Q: The target is gamma-glutamylcyclotransferase from Bacillota: MMKMKTKIYIAYGSNMDERQMAFRCPEAELLGTGLLEGWRLMFKGSKTGAYATIEKEKGLTVPILLWRISEKDEERLDRYEGFPSFYYKRTIQATRTGANDEDLGKTRGMVYIMHEERKLGVPSIHYLEVLAKAYEKFGFDEEILGEAYDYSDREPEKVPPESLPCLW

The starting binder is a nanobody: EVQLVESGGGVVQPGGSLRLSCAASGFTVDKRFMYWYRQAAGIERELIASIGRTGSTAYVDSVKGRFTISRDNSENTMYLQMNSLRAEDTGLYYCAAPAKVGTKYRRYWGQGTLVTVSS

Predicted starting complex, target first:
Amino acid sequence: MMKMKTKIYIAYGSNMDERQMAFRCPEAELLGTGLLEGWRLMFKGSKTGAYATIEKEKGLTVPILLWRISEKDEERLDRYEGFPSFYYKRTIQATRTGANDEDLGKTRGMVYIMHEERKLGVPSIHYLEVLAKAYEKFGFDEEILGEAYDYSDREPEKVPPESLPCLW
Amino acid sequence: EVQLVESGGGVVQPGGSLRLSCAASGFTVDKRFMYWYRQAAGIERELIASIGRTGSTAYVDSVKGRFTISRDNSENTMYLQMNSLRAEDTGLYYCAAPAKVGTKYRRYWGQGTLVTVSS
């Protein structure tokens, strides 16, 4: 019996576009939709190009796709994501969801996360459209996408020095 | 119940201006992520402008500086001010907005308004 080694990959960005994913990862199979509970969607990078990332945030959720990918697919993704310098990898828990948002159980999957020191920035309209089309296709809550956009368009709040803890 | 109605399209000479309106019913435009799309003959609809929940805007390069998306909450209407029109701006213009249907969000579309920039 010969089975290819596979793993579950969690996509919250441009790899929710099935055409792009099929090109990038020819062996990938879409398993379904899900949610990352306790995470915030945001955009980071340079002023000329910001891309999706996530950070932990109580009370928030990020809609996702779950993919089954091969070892070769992961190697291809690592190159596209700029791993390990731009994105790093982590295995995290996701909640699987059905067509009516019913909880179909938990699963663990590999996810790319941008290094946290990178600055907030707004995505190009083209990148935004890729995400928006995926949200529409899968019935995801577009308020999450809008909040991520607004959050990422903010300048850091200036905090008076006396109200900051020692950061070291 | 959710309905979007575009108006303001027409025929205009190159260099001219038009203001498109997208009147919404069944939801409020206030603090809502909303879009303008354009469709030229034989081409898929393309997103050309968006307005965020806090009023932040984004545009494709081909319309930056010429088009301005805005909304008026008292009229429950989104606008697209189009200046310095060019022949390549000819097409059907659609507004779109997400609205909740049951437990899922769907994007609602208007029927489109035709803009023709005659050479």
């Amino acid at each position: 019996m010969m089975k290819m080694k596979t793993k579950i990959y969690i996509a919250y960005g441009s790899n929710m576009d099935e055409r792009q994913m099929a090109f990038r990862c020819p062996e990938a199979e879409l398993l379904g939709t899900g949610l990352l509970e306790g995470w915030r969607l945001m955009f980071k990078g340079s002023k000329t190009g910001a891309y999706a990332t996530i950070e932990k945030e109580k009370g928030l959720t990020v809609p996702i796709l779950l993919w089954r990918i091969s070892e070769k697919d992961e190697e291809r993704l690592d190159r596209y994501e700029g791993f390990p310098s731009f994105y790093y990898k982590r295995t995290i828990q996701a909640t699987r969801t059905g067509a009516n948002d019913e909880d179909l159980g938990k699963t663990r999957g590999m996810v790319y996360i941008m290094h946290e020191e990178r600055k907030l920035g707004v995505p190009s309209i083209h990148y935004l459209e890729v995400l928006a089309k995926a949200y529409e296709k899968f019935g995801f809550d577009e308020e999450i996408l809008g909040e991520a956009y607004d959050y990422s368009d903010r300048e850091p709040e200036k905090v008076p020095p006396e109200s900051l803890p020692c950061l070291w | 119940e959710v309905q979007l109605v575009e108006s303001g399209g027409g025929v205009v000479q190159p260099g001219g201006s038009l203001r498109l309106s997208c009147a919404a019913s069944g939801f409020t435009v206030d603090k809502r992520f909303m879009y303008w799309y354009r469709q030229a003959a034989g081409i898929e609809r393309e997103l050309i402008a968006s307005i965020g929940r806090t009023g932040s805007t984004a545009y494709v390069d081909s319309v930056k500086g010429r088009f301005t998306i805005s909304r008026d909450n008292s009229e429950n209407t989104m606008y697209l001010q189009m200046n310095s029109l060019r022949a390549e701006d000819t097409g059907l213009y659609y507004c779109a907005a997400p609205a909740k249907v049951g437990t899922k969000y769907r994007r609602y579309w208007g029927q489109g308004t035709l803009v023709t920039v005659s050479s």

Where do they meet?

A: The site covers helical stretches of the target between I125 and D150, plus loops at G98 to D101 and G139 to D141. Numbering is sequential along each chain, not by an antibody scheme. All structures and outcomes here are computed, not measured.

Q: The starting design is our template until a mutant beats it. Suppose it carries T54Y and R107V. In CDR2, T54 touches target D150; in CDR3, R107 contacts target A132 and forms salt bridges with E136 and E142. Does it become a poorer binder?

A: Yes, it is predicted to be poorer, so the template stays. There is no reliable pose to show new contacts. Valine cannot form those salt bridges and tyrosine may be too bulky, but either mutation could be responsible.

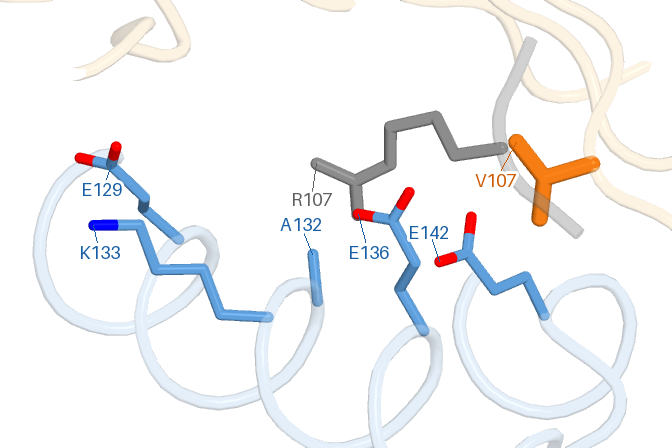
R107V near target A132, E136 and E142, with the old side chain gray, the new one orange and target residues blue. Throughout, dashed lines are the polar contacts of just the one model drawn; only those that persist from model to model count as bonds in the text.

Q: A58 in CDR2 only grazes target I125 and Y149. I need a binder at least as good as the template. Does A58I clear that bar?

A: Yes, by a wide predicted margin, and it becomes the template. I58 rests against target S124, I125 and Y149, and its backbone hydrogen-bonds to Y149. The larger side chain probably buries hydrophobic surface that alanine leaves open.

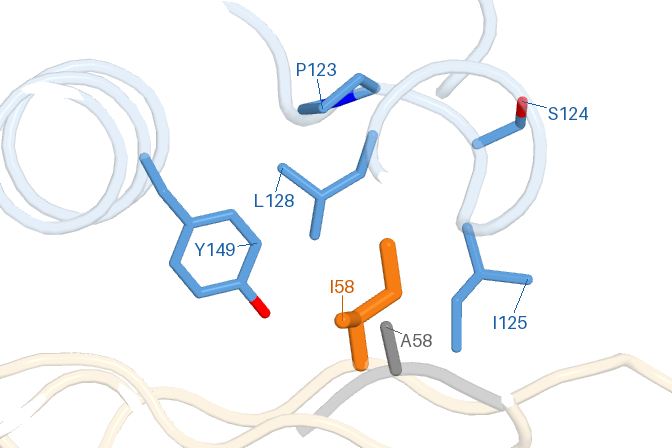
A58I beside target S124, I125 and Y149.

Q: Take Y35F with R107Y. Y35 in CDR1 hydrogen-bonds to target E142, while R107 pairs with E136 and E142. Is binding weaker or stronger than the template's?

A: Far weaker, the prediction says, and the mutant cannot be placed with confidence. Removing both a hydroxyl and a positive charge may leave target E142 without partners, though the two effects cannot be separated.

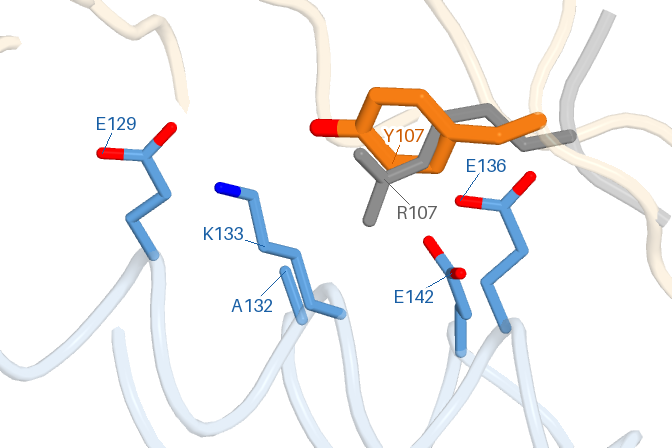
R107Y near target A132, E136 and E142.

Q: What affinity change is expected from T54S? The threonine touches target D150 and hydrogen-bonds to it through the backbone.

A: None to speak of, so T54 stays. Serine keeps the backbone bond and adds one from its side chain, while binder I58 loses its S124 contact and its bond to Y149. Threonine's methyl group seems dispensable.

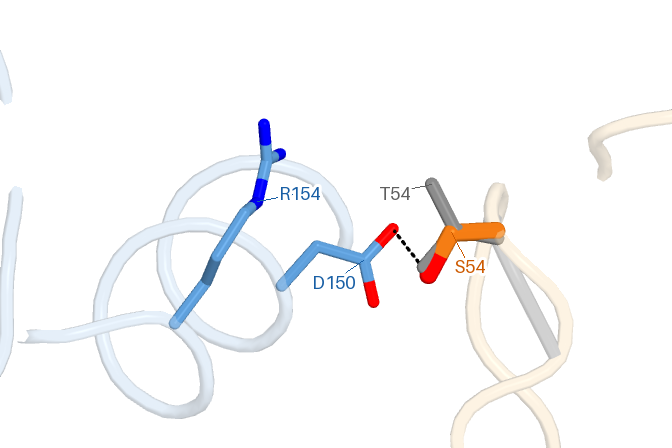
T54S beside target D150 and R154.

Q: S56 in CDR2 lies against target Y149 and D153, hydrogen-bonding to the latter. Would S56H make a poorer binder?

A: Yes, the modelled binding is poorer. Histidine keeps the same contacts, so they do not explain the loss.

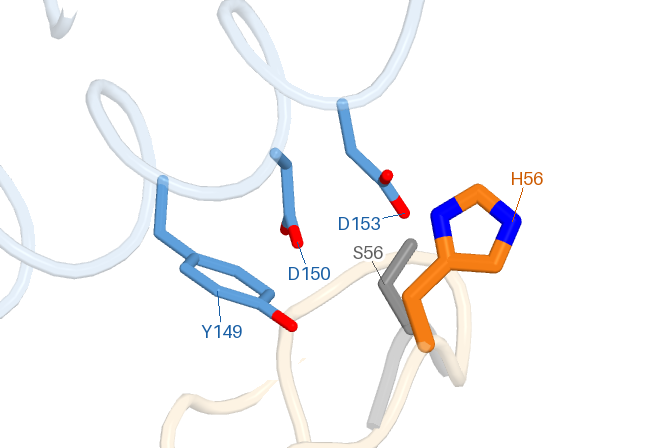
S56H among target Y149, D150 and D153.

Q: Now F33M with Y105F. F33 in CDR1 sits on target L128, L145 and G146, and Y105 in CDR3 on F140, D141 and E143. Is this mutant at least as good as the template?

A: Yes, it is predicted to match the template, without replacing it. M33 retains target L128 and G146; F105 retains D141 and E143 and makes a backbone hydrogen bond with G139. Similar side chains apparently preserve enough of the packing.

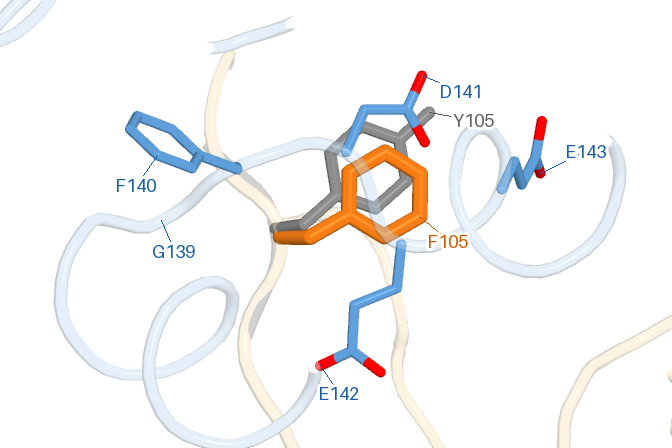
Y105F beside target G139, D141 and E143.

Q: Y35 bonds to target E142, and T103 in CDR3 hardly reaches target N100 and D101. Does Y35R with T103R bind more weakly or more strongly?

A: Probably neither; the predictions are roughly equal. R35 forms salt bridges with target E129 and E142, and R103 bonds to the backbone of N100. The cost of desolvating and ordering long charged side chains may cancel the gain. Neither mutation is kept.

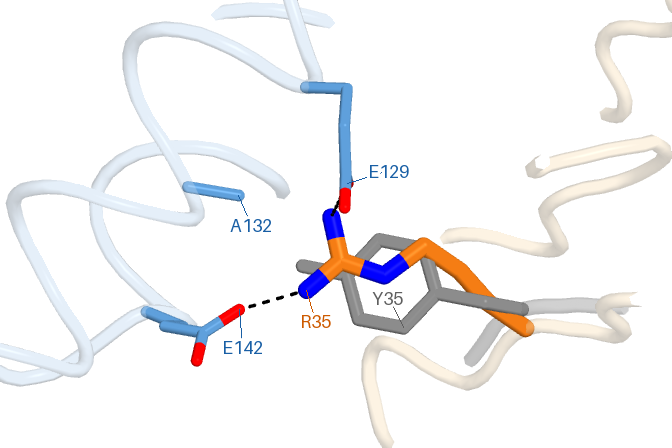
Y35R near target E129, A132 and E142.

Q: Back to T54, with its packing and backbone bond to target D150. What is the expected affinity change for T54N?

A: Essentially none, and the template stands. Asparagine makes the same contacts, which makes sense because a backbone bond needs no particular side chain.

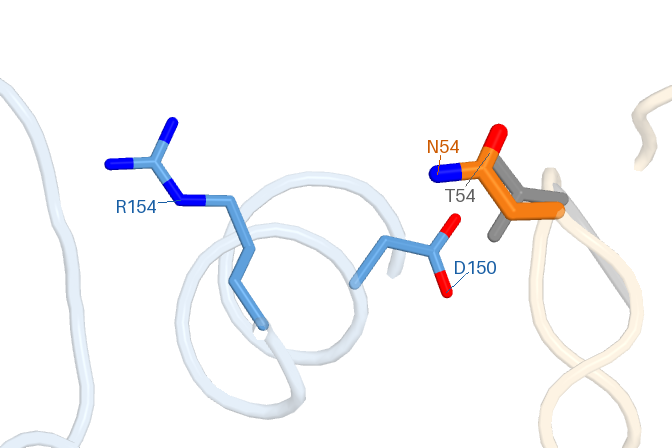
T54N beside target D150 and R154.

Q: Suppose R53G and I58F are both present. R53 in CDR2 touches target G146 and forms salt bridges with E143 and E147; I58 covers S124, I125 and Y149. Is the binder poorer?

A: Yes, it is computed to be poorer. G53 keeps only a backbone bond to target D150. F58 touches the same residues as isoleucine but loses the backbone bond to Y149, and binder R107 loses its bridge to E136. Lost charge pairing, a looser loop or an awkward ring could each contribute.

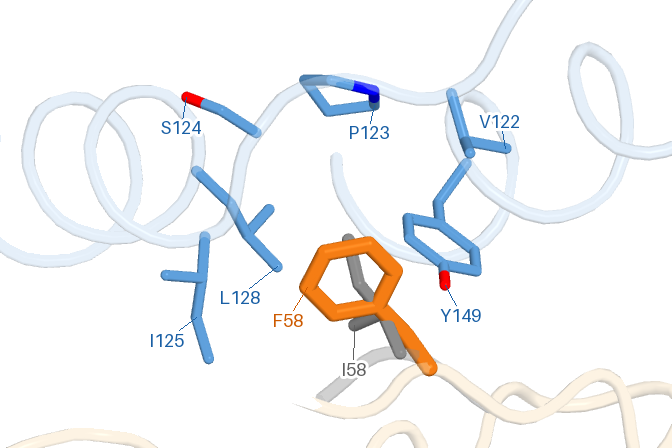
I58F beside target S124, I125 and Y149.

Q: T57 in CDR2 meets the target only through a backbone bond to Y149. Does T57I reach the template's standard?

A: Yes, it ties in the prediction, so T57 remains. The backbone bond persists while neighbouring contacts shift, suggesting that this side chain matters little.

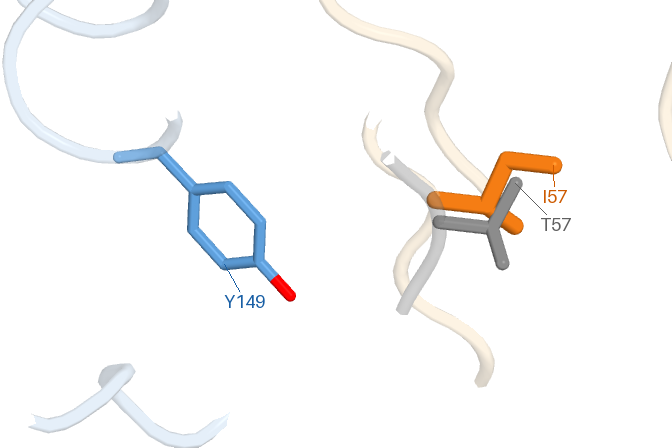
T57I next to target Y149.

Q: And S56R, replacing the serine that touches target Y149 and bonds to D153: weaker or stronger?

A: Much weaker, by prediction. R56 reaches target V122 and forms a salt bridge with D153, but binder T57 and I58 both lose their backbone bonds to Y149. Since histidine also does worse, bulk here may disturb how CDR2 sits, even when the charge is complementary.

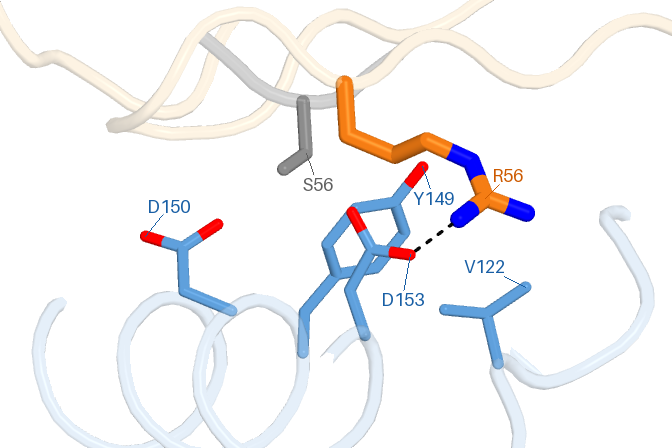
S56R among target V122, Y149 and D153.

Q: Consider F33I with R53K. F33 contacts target L128, L145 and G146, and R53 pairs with E143 and E147. How is affinity expected to change?

A: It is expected to increase, and both mutations join A58I in the template. I33 lies against target E142 and E143, with a backbone bond to E143, while K53 keeps just the E147 salt bridge. Binder T54 and S56 gain hydrogen bonds to D150. The loops may settle more comfortably, but neither mutation can take the credit alone.

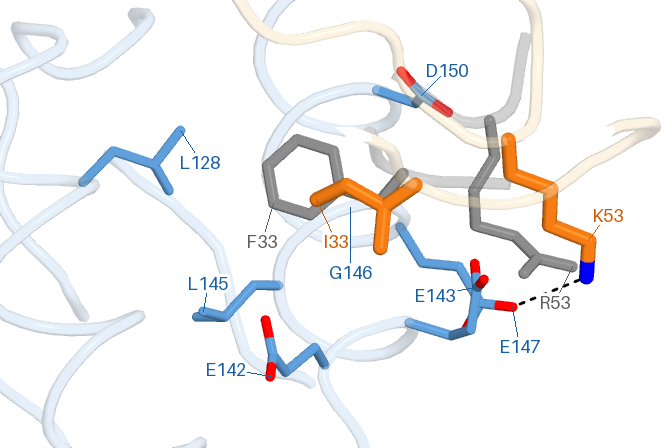
F33I and R53K near target L128, E142, E143, G146 and E147.

Q: Suppose we add I33N and T54S, where I33 packs against target E142 and E143, and T54 bonds to D150. Does binding suffer?

A: Yes, predicted binding falls. N33 hydrogen-bonds to target E142 and E143, and S54 to D150, but binder K53 loses its salt bridge and T57 its backbone bond. T54S alone is neutral on the previous template, so losing the hydrophobic side chain at 33 is the likelier cause.

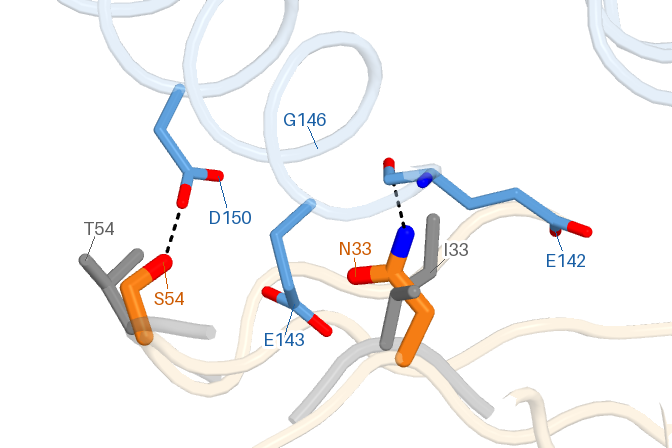
I33N and T54S near target E142, E143 and D150.

Q: K53 pairs with target E147, and Y105 lies along G139 to D141, hydrogen-bonding at both ends. Does K53R with Y105N at least equal the template?

A: Yes, it is modelled as level, and the template is unchanged. R53 bridges to target E143 and touches G146, E147 and D150. N105 bonds to the G139 backbone and still touches F140 and D141. Both positions appear tolerant, unless opposite effects cancel.

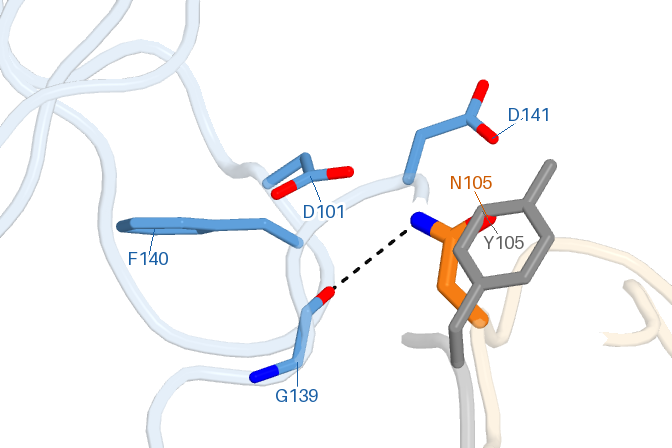
Y105N beside target G139, F140 and D141.

Q: P98 in CDR3 rests on target E142. Does P98T weaken or strengthen binding?

A: It most likely weakens it, going by the prediction. T98 still touches E142, while binder I33 loses its backbone bond to E143 and gains other contacts. That leaves the cause unclear, though proline's rigidity may help shape CDR3.

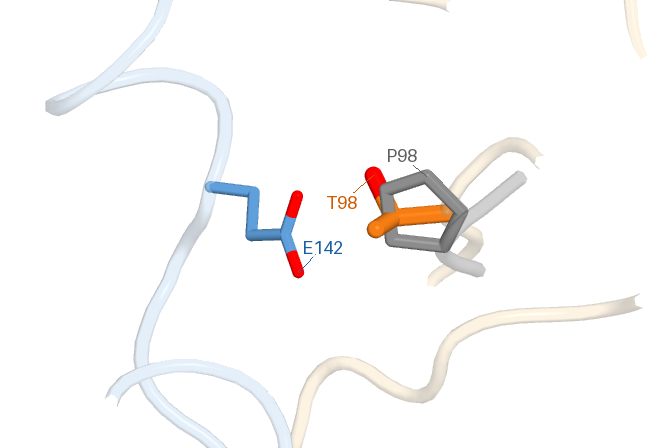
P98T next to target E142.

Q: G52 in CDR2 just brushes target D150. What affinity change is expected with G52L?

A: A large predicted increase, making this the template. L52 packs against target G146 and Y149. Target glycine has no side chain, so leucine probably fills the hollow it leaves beside the tyrosine ring. That seems to outweigh the backbone bonds lost by binder T54 and T57.

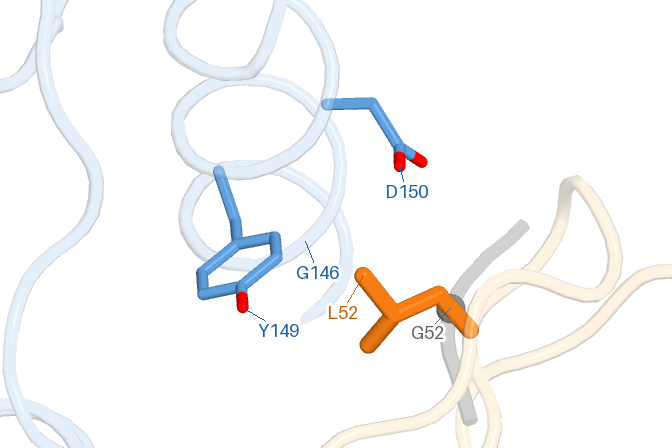
G52L beside target G146, Y149 and D150.

Q: R107 packs against target E136 and E142 and forms salt bridges with both. With R107H, is the binder poorer?

A: No, it is predicted to be about as good, and R107 stays. Histidine touches and hydrogen-bonds to both glutamates, so hydrogen bonds can apparently stand in for the salt bridges.

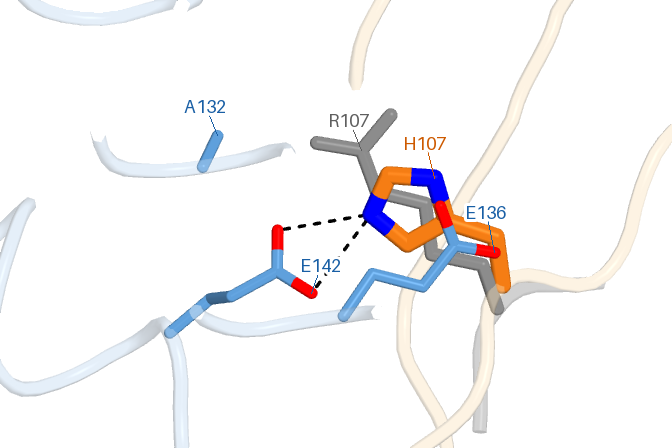
R107H near target A132, E136 and E142.

Q: Which design is best overall?

A: The one carrying F33I, G52L, R53K and A58I, which has a confidently modelled interface and is predicted to bind far better than the start: EVQLVESGGGVVQPGGSLRLSCAASGFTVDKRIMYWYRQAAGIERELIASILKTGSTIYVDSVKGRFTISRDNSENTMYLQMNSLRAEDTGLYYCAAPAKVGTKYRRYWGQGTLVTVSS

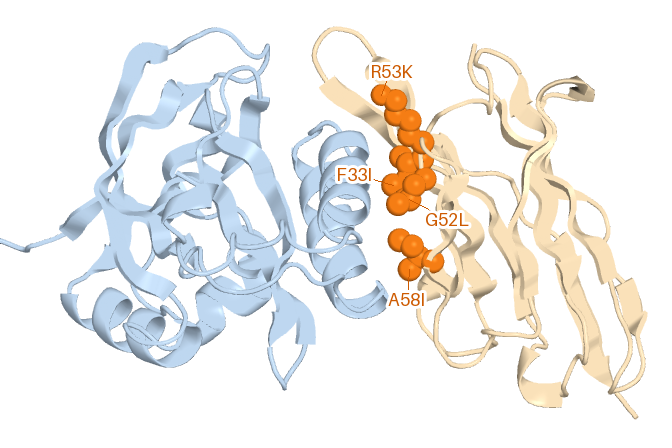
The final complex, with the target pale blue, the binder pale orange and side chains that differ from the start as orange spheres.

Q: What does this target want from a binder?

A: Although the site is acidic, the predictions most strongly favor aliphatic packing around target Y149: leucine at binder position 52, against G146, and isoleucine at 58, against I125. Framework L47 and V60 also cover target I125. Position 33 seems to prefer a hydrophobic residue, with isoleucine doing best when paired with lysine at 53.

Around that patch, the favored design supplies partners for the target's carboxylates: Y35 for E142, K104 for D101, Y105 for D141, a small polar residue at 54 for D150, and arginine or histidine at 107 for E136 and E142.

The predictions also favor keeping serine at 56 and proline at 98. They argue against bulk at 56 and, less certainly because the mutations come in pairs, against glycine at 53, aromatic rings at 54 or 58, and valine or tyrosine at 107. An extra salt bridge alone is no reason to expect tighter binding.